# Nanobody substitutions against a FeoA-like domain

The target is a ferrous iron transporter FeoA-like domain-containing protein from Bacillota.

Target sequence: MSLSEIQIGQEATVRKIDLNLQTMHRLRALGMLEGTKVKVIQKKKNGTLVINLRGTRFALGKQISQNIEVSV

Starting nanobody, numbered sequentially along the chain: QVQLAETGGGLVQPGGARTLSCAASESVSSFLVMGWYRQAPGKPRELVAEINIFGDTNYGDSLKGRFTISRDNAANTVNLQMNNLAPEDTALYYCNAALLRDDEILDYWGQGTQVTVSS

Backbone model:
Amino acid sequence: MSLSEIQIGQEATVRKIDLNLQTMHRLRALGMLEGTKVKVIQKKKNGTLVINLRGTRFALGKQISQNIEVSV
Amino acid sequence: QVQLAETGGGLVQPGGARTLSCAASESVSSFLVMGWYRQAPGKPRELVAEINIFGDTNYGDSLKGRFTISRDNAANTVNLQMNNLAPEDTALYYCNAALLRDDEILDYWGQGTQVTVSS
């Protein structure tokens, strides 16, 4: 399932990032690797997802969050 | 627009040391990743070192233990300490920073600073 489908307040585990190589490299450099846990904090009307990764909040647009495969 | 300015390049003797600094127009602690790349003539640009927003570092394979990246929040710089320099380290060194804006990861590059190790 994609990160964009995770409910507010739920934690998910990253399984695969299915984005262009440059974006994938940057997310991996941030520490978003297979097995990394992220928590969905907020979903905005425009599809933007606010996540918590290692105690820091990031806003991910729909195009990014839809292409991050996760498990719960 | 984010601006990056490198300083510290120049001519250095083999075995010498040099510190490169990259100043940014925004807080260096706000970037997802900042780092240093280098390019020698006729070669592809290669990663030298990077530091992410959490302070984790990653280095290029050929640089083992000779180079150190750090972030100085007070000076608002990201620094590359280079030790035991050799002629193969001669290259144009670029500062890079990545910022997350909406659905994009935006990359910014400095103009580069030349490091030349004389034989």
């Amino acid at each position: 399932m994609s990160l964009s489908e995770i409910q507010i307040g739920q934690e998910a585990t990253v399984r695969k990032i299915d984005l262009n190589l440059q974006t994938m490299h940057r997310l991996r450099a941030l520490g978003m690797l297979e097995g990394t846990k992220v928590k969905v904090i907020q979903k905005k009307k425009n599809g933007t997802l606010v996540i918590n990764l290692r105690g820091t909040r990031f806003a991910l647009g729909k195009q990014i969050s839809q292409n991050i495969e996760v498990s719960v | 627009q984010v601006q990056l300015a490198e300083t510290g390049g120049g001519l250095v003797q083999p075995g010498g040391a040099r510190t490169l600094s990259c100043a940014a127009s925004e807080s260096v602690s706000s970037f997802l990743v900042m780092g240093w790349y280098r390019q020698a003539p006729g070669k592809p640009r290669e990663l030298v070192a990077e530091i992410n927003i959490f302070g984790d570092t990653n280095y290029g394979d050929s640089l083992k233990g000779r180079f150190t990246i750090s972030r100085d929040n007070a000076a608002n710089t990201v620094n590359l300490q280079m030790n035991n320099l050799a002629p193969e380290d001669t290259a144009l060194y670029y500062c890079n920073a990545a910022l997350l804006r909406d659905d994009e990861i935006l990359d910014y590059w400095g103009q580069g600073t030349q490091v030349t190790v004389s034989s």

The effect of each substitution is inferred from computer modelling, so structures and outcomes alike are predicted rather than measured.

## Round 1: N96->Q

In the binder's CDR3, N96 hydrogen-bonds to R26 on a target helix. What does a longer amide do?

Prediction: The modelled interface improves, and this variant becomes the template, the best design so far. Q96 trades the hydrogen bond for packing against R26, while binder L100 gains contact with target F58 and L60. The loop may be settling more snugly.

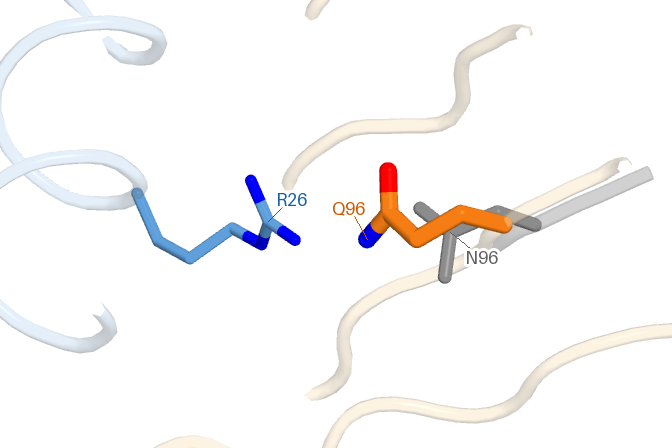
N96->Q beside target R26, with the old side chain gray, the new one orange and the target blue. Only one of the repeated predictions is pictured each time, with dashes for its possible hydrogen bonds; only those that persist from model to model count as bonds in the text.

## Round 2: L100->F

Binder L100, in CDR3, now rests on F58 and L60 of a target strand. How does an aromatic ring fare there?

Prediction: The substitution is predicted to be deleterious, so L100 stays. F100 touches L60 but not F58, and binder D102 loses its backbone hydrogen bond to target G61. In these surroundings, the ring may displace the loop.

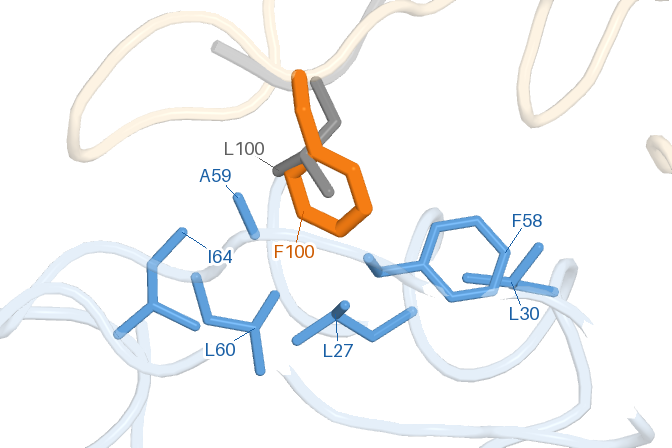
L100->F with target L30, F58 and L60.

## Round 3: F54->Y

F54 in the binder's CDR2 nestles among target L30, L53, R54, T56 and F58. What follows from adding a hydroxyl?

Prediction: This is predicted to impair binding, and the template stands. Y54 hydrogen-bonds to the backbone of target L53 but loses F58. The polar bond apparently does not repay the lost aromatic packing.

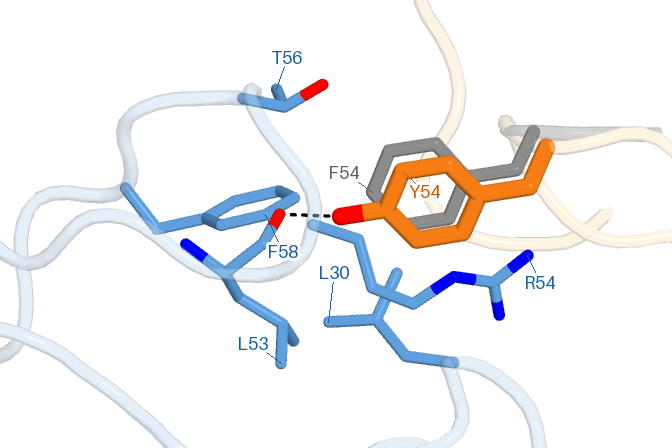
F54->Y among target L30, L53, R54, T56 and F58.

## Round 4: L32->K + D102->F

The binder's L32 (CDR1) lies against target L30 and F58, and its D102 (CDR3) bonds backbone to backbone with target G61. What happens with lysine and phenylalanine in their places?

Prediction: The modelled interface deteriorates, and neither is kept. F102 preserves the backbone bond, but K32 retains only F58. Binder N52 and F54 also lose packing on target L30, although I53 gains it. A charge beside this nonpolar patch is a plausible cause, but the two effects cannot be separated.

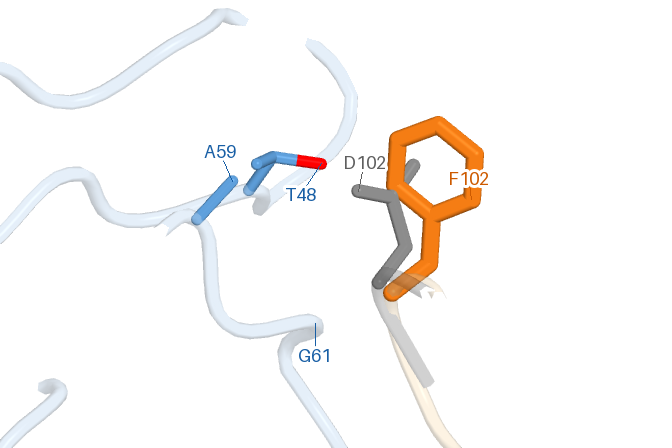
D102->F near target T48, A59 and G61.

## Round 5: N52->I

Binder N52, in CDR2, hydrogen-bonds to the backbone of target A29 and L30 and leans on L30. How does a hydrophobic replacement compare?

Prediction: It is predicted to be strongly deleterious and is dropped. No reliable binding arrangement emerges. Isoleucine's side chain cannot hydrogen-bond, which probably leaves the target's backbone groups without a partner.

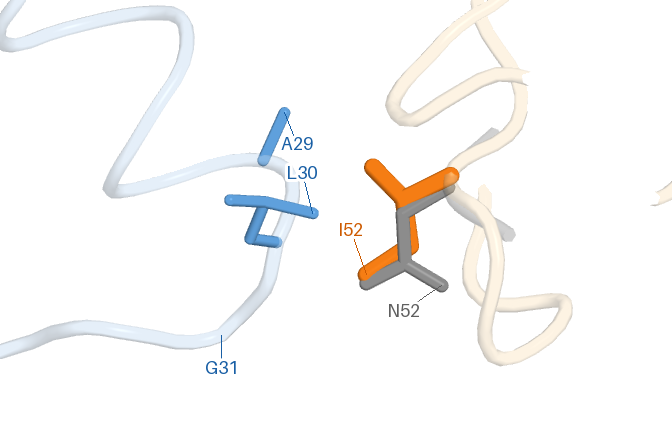
N52->I beside target A29, L30 and G31.

## Round 6: L100->E

Binder L100 covers target F58 and L60. What is the effect of an acid here?

Prediction: The modelled interface deteriorates sharply, leaving the nanobody's placement uncertain, so L100 remains. Burying a carboxylate against nonpolar side chains would strip it of water with little in return.

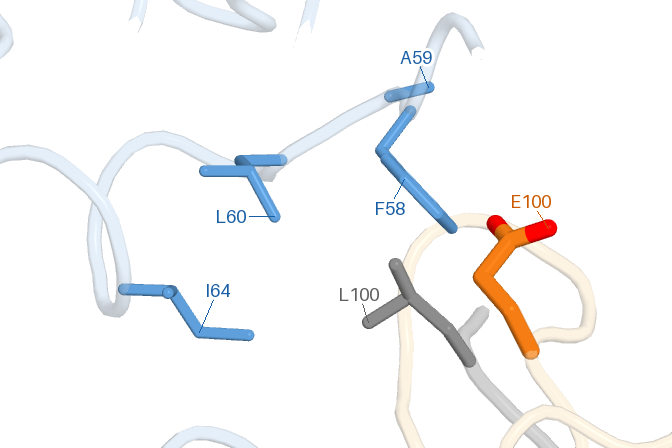
L100->E laid onto the template's pose, near target F58, L60 and I64.

## Round 7: Q96->N + D102->N

Binder Q96 presses against target R26, while D102 makes the backbone bond to target G61. What does asparagine at both positions do?

Prediction: The pair is predicted to impair binding severely and is discarded. N96 regains its hydrogen bond to R26, binder E50 forms a salt bridge with that arginine, and N102 keeps the backbone bond. However, binder L100 loses target F58. Undoing round 1 probably contributes, though N102 may share the cost.

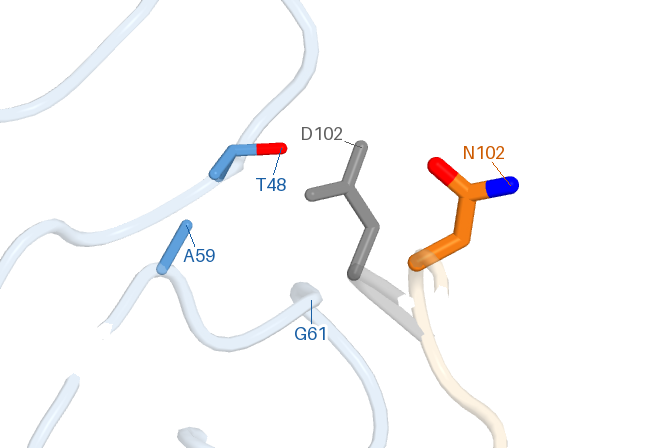
D102->N near target T48, A59 and G61.

## Round 8: Q96->E

Binder Q96 sits against the positively charged target R26. How does its acidic counterpart behave?

Prediction: Glutamate is predicted to be highly deleterious, and Q96 stays. The model finds no convincing complex, despite the apparent charge match. Perhaps the site is too enclosed for a charge, or binder D107, already paired with R26, repels a second acid.

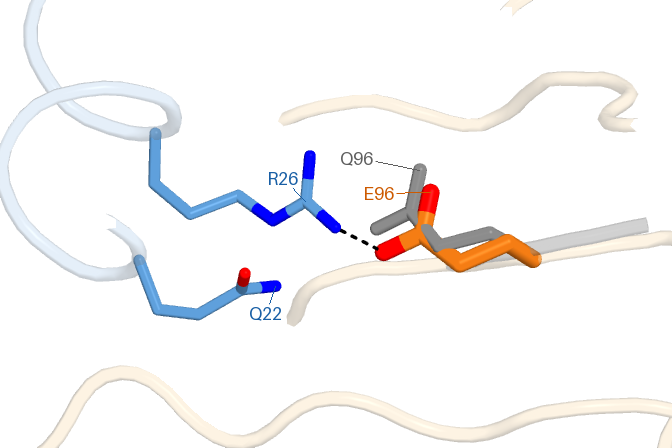
Q96->E with target Q22 and R26.

## Round 9: I105->Q

In the binder's CDR3, I105 lies along target helix residues T23, R26 and L27, and its backbone hydrogen-bonds to target Q22. What if the side chain turns polar?

Prediction: A steep deterioration of the modelled interface leaves the template unchanged. With no dependable pose to inspect, the likely explanation is that flexible glutamine cannot replace isoleucine's compact hydrophobic packing.

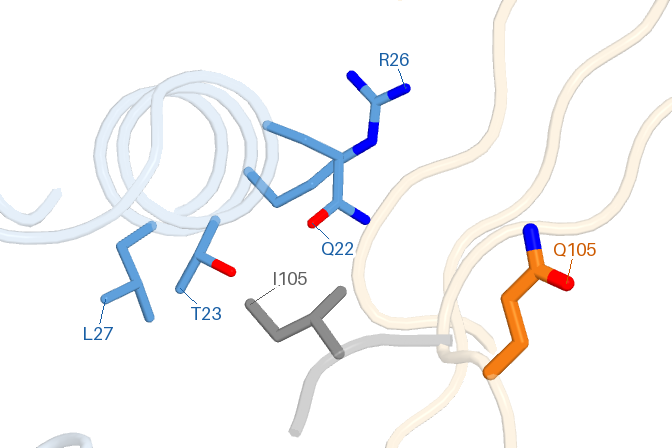
I105->Q laid onto the template's pose, beside target Q22, T23, R26 and L27.

## Round 10: L100->F + E104->Y

Binder L100 contacts target F58 and L60, whereas E104, also in CDR3, only grazes target I64. What do two aromatic residues bring?

Prediction: Together they are predicted to impair binding, and neither carries forward. F100 reaches target L27, L30, F58, L60 and I64, while Y104 remains peripheral. The broader contacts do not explain the outcome.

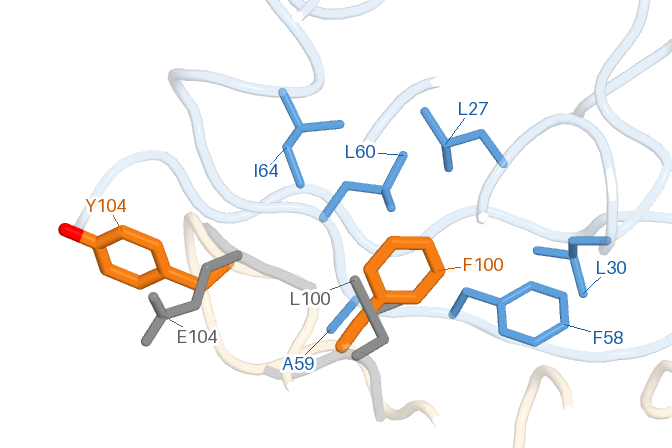
L100->F + E104->Y with target L27, L30, F58, L60 and I64.

## Round 11: L32->I + L100->F

Both binder leucines touch target F58, with L32 also meeting L30 and L100 meeting L60. What comes of reshaping them together?

Prediction: The combination is predicted to be beneficial and becomes the template. Both residues keep those partners, although binder D102 loses its bond to target G61 and binder I105 loses target T23. Since F100 alone is deleterious in round 2, I32 makes the difference in this pairing, possibly by accommodating the ring on their shared patch. I32 is not tested alone.

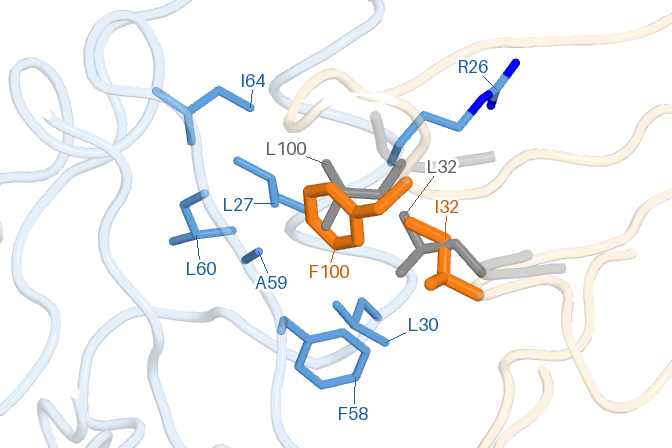
L32->I + L100->F with target L30, F58 and L60.

## Round 12: D102->E

Binder D102 now has no consistent target partner. What does a longer acid change?

Prediction: The substitution is predicted to be neutral, so D102 stays. E102 hydrogen-bonds to target N46 and T48 and restores the backbone bond to G61, while contact with target L30 passes from binder I32 to F100. The new bonds may merely replace bonds to water.

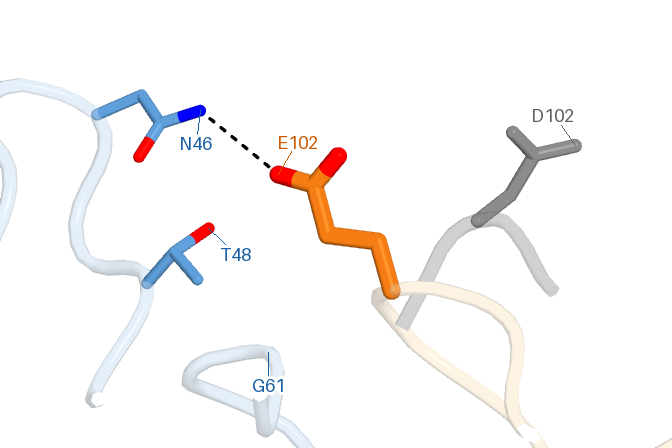
D102->E near target N46, T48 and G61, with the old binder laid onto the new pose.

## Round 13: A98->Q

The small A98 in the binder's CDR3 abuts target R26. How does a larger, polar residue fare?

Prediction: Glutamine is predicted to impair binding greatly and is rejected. No well-defined complex forms in the model, suggesting too little room beside the arginine.

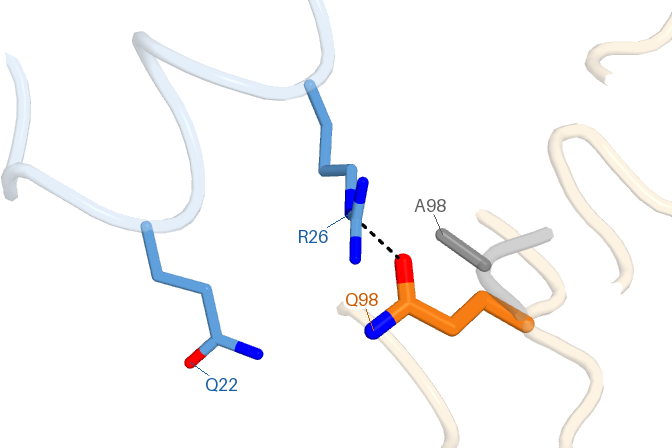
A98->Q beside target Q22 and R26.

## Round 14: D56->P

Binder D56, in CDR2, forms a salt bridge with R54 in a target loop. What does proline do there?

Prediction: The modelled interface deteriorates drastically, with no trustworthy pose, and D56 is retained. Proline removes the charge and constrains the backbone, and either could be responsible.

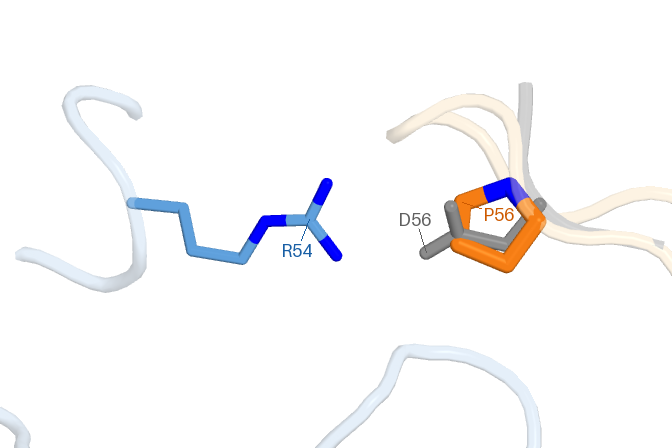
D56->P laid onto the template's pose, near target R54.

## Round 15: L99->R

L99 in the binder's CDR3 makes no lasting contact with the target. What is the effect of arginine?

Prediction: It is predicted to improve binding and joins the template. R99 also lacks a steady target contact, but binder F100 gains target L30, and binder D102 and D103 gain hydrogen bonds to the backbone of target G61 and Q63, respectively. Binder D107 loses packing on target Q22. The benefit seems indirect, perhaps through the shape of this acidic loop.

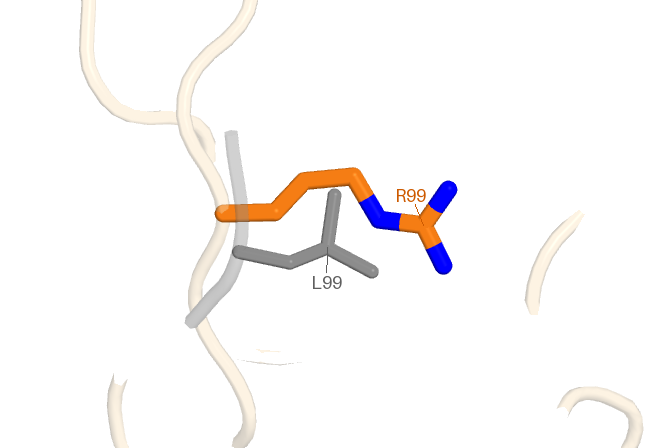
L99->R, with no target residue close enough to be drawn.

## Round 16: E50->D

Binder E50, in CDR2, hydrogen-bonds to H25 on the target helix. What happens when the acid is shortened?

Prediction: The change is predicted to be deleterious, so E50 remains. D50 only brushes target A29 and probably cannot reach the histidine.

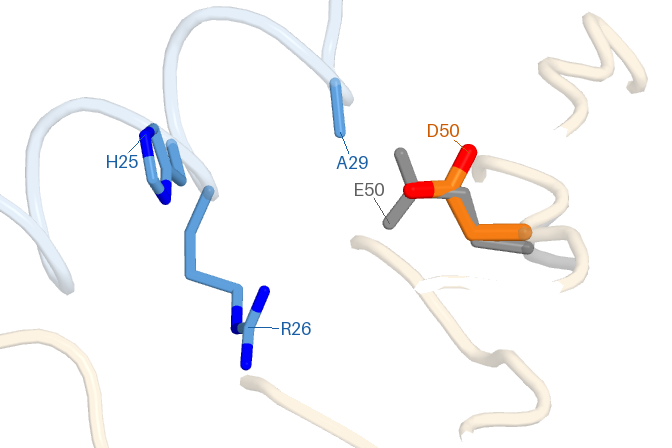
E50->D with target H25, R26 and A29.

## What the predictions favor

The best design comes from round 15 and carries L32->I + N96->Q + L99->R + L100->F. Its modelled interface is confident and greatly improved over the start.

Final sequence: QVQLAETGGGLVQPGGARTLSCAASESVSSFIVMGWYRQAPGKPRELVAEINIFGDTNYGDSLKGRFTISRDNAANTVNLQMNNLAPEDTALYYCQAARFRDDEILDYWGQGTQVTVSS

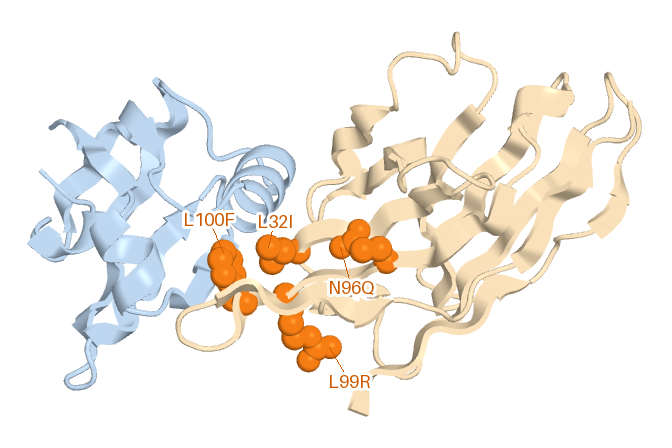
The final complex, with the target pale blue, the binder pale orange and the substituted side chains as orange spheres.

The predictions favor nonpolar cover for target L27, L30, F58 and L60, supplied by binder I32, I53, F54, F100 and I105. Shape matters, since F100 is favored only alongside I32. Every variant that adds charge or polarity at binder position 32, 54, 100 or 105 fares worse.

Around target R26, the model prefers a small residue at binder position 98 and neutral glutamine at 96, with D107 providing the salt bridge and framework Y37 a hydrogen bond. Extra bulk at 98 and an acid at 96 are best avoided.

The favored polar partners are binder N52 for the backbone of target A29 and L30, the long E50 for target H25, and D56 for target R54. Binder D102 and D103 hold the target backbone from G61 to Q63, with either acid tolerated at 102. Away from direct contact, arginine is preferred to leucine at binder position 99.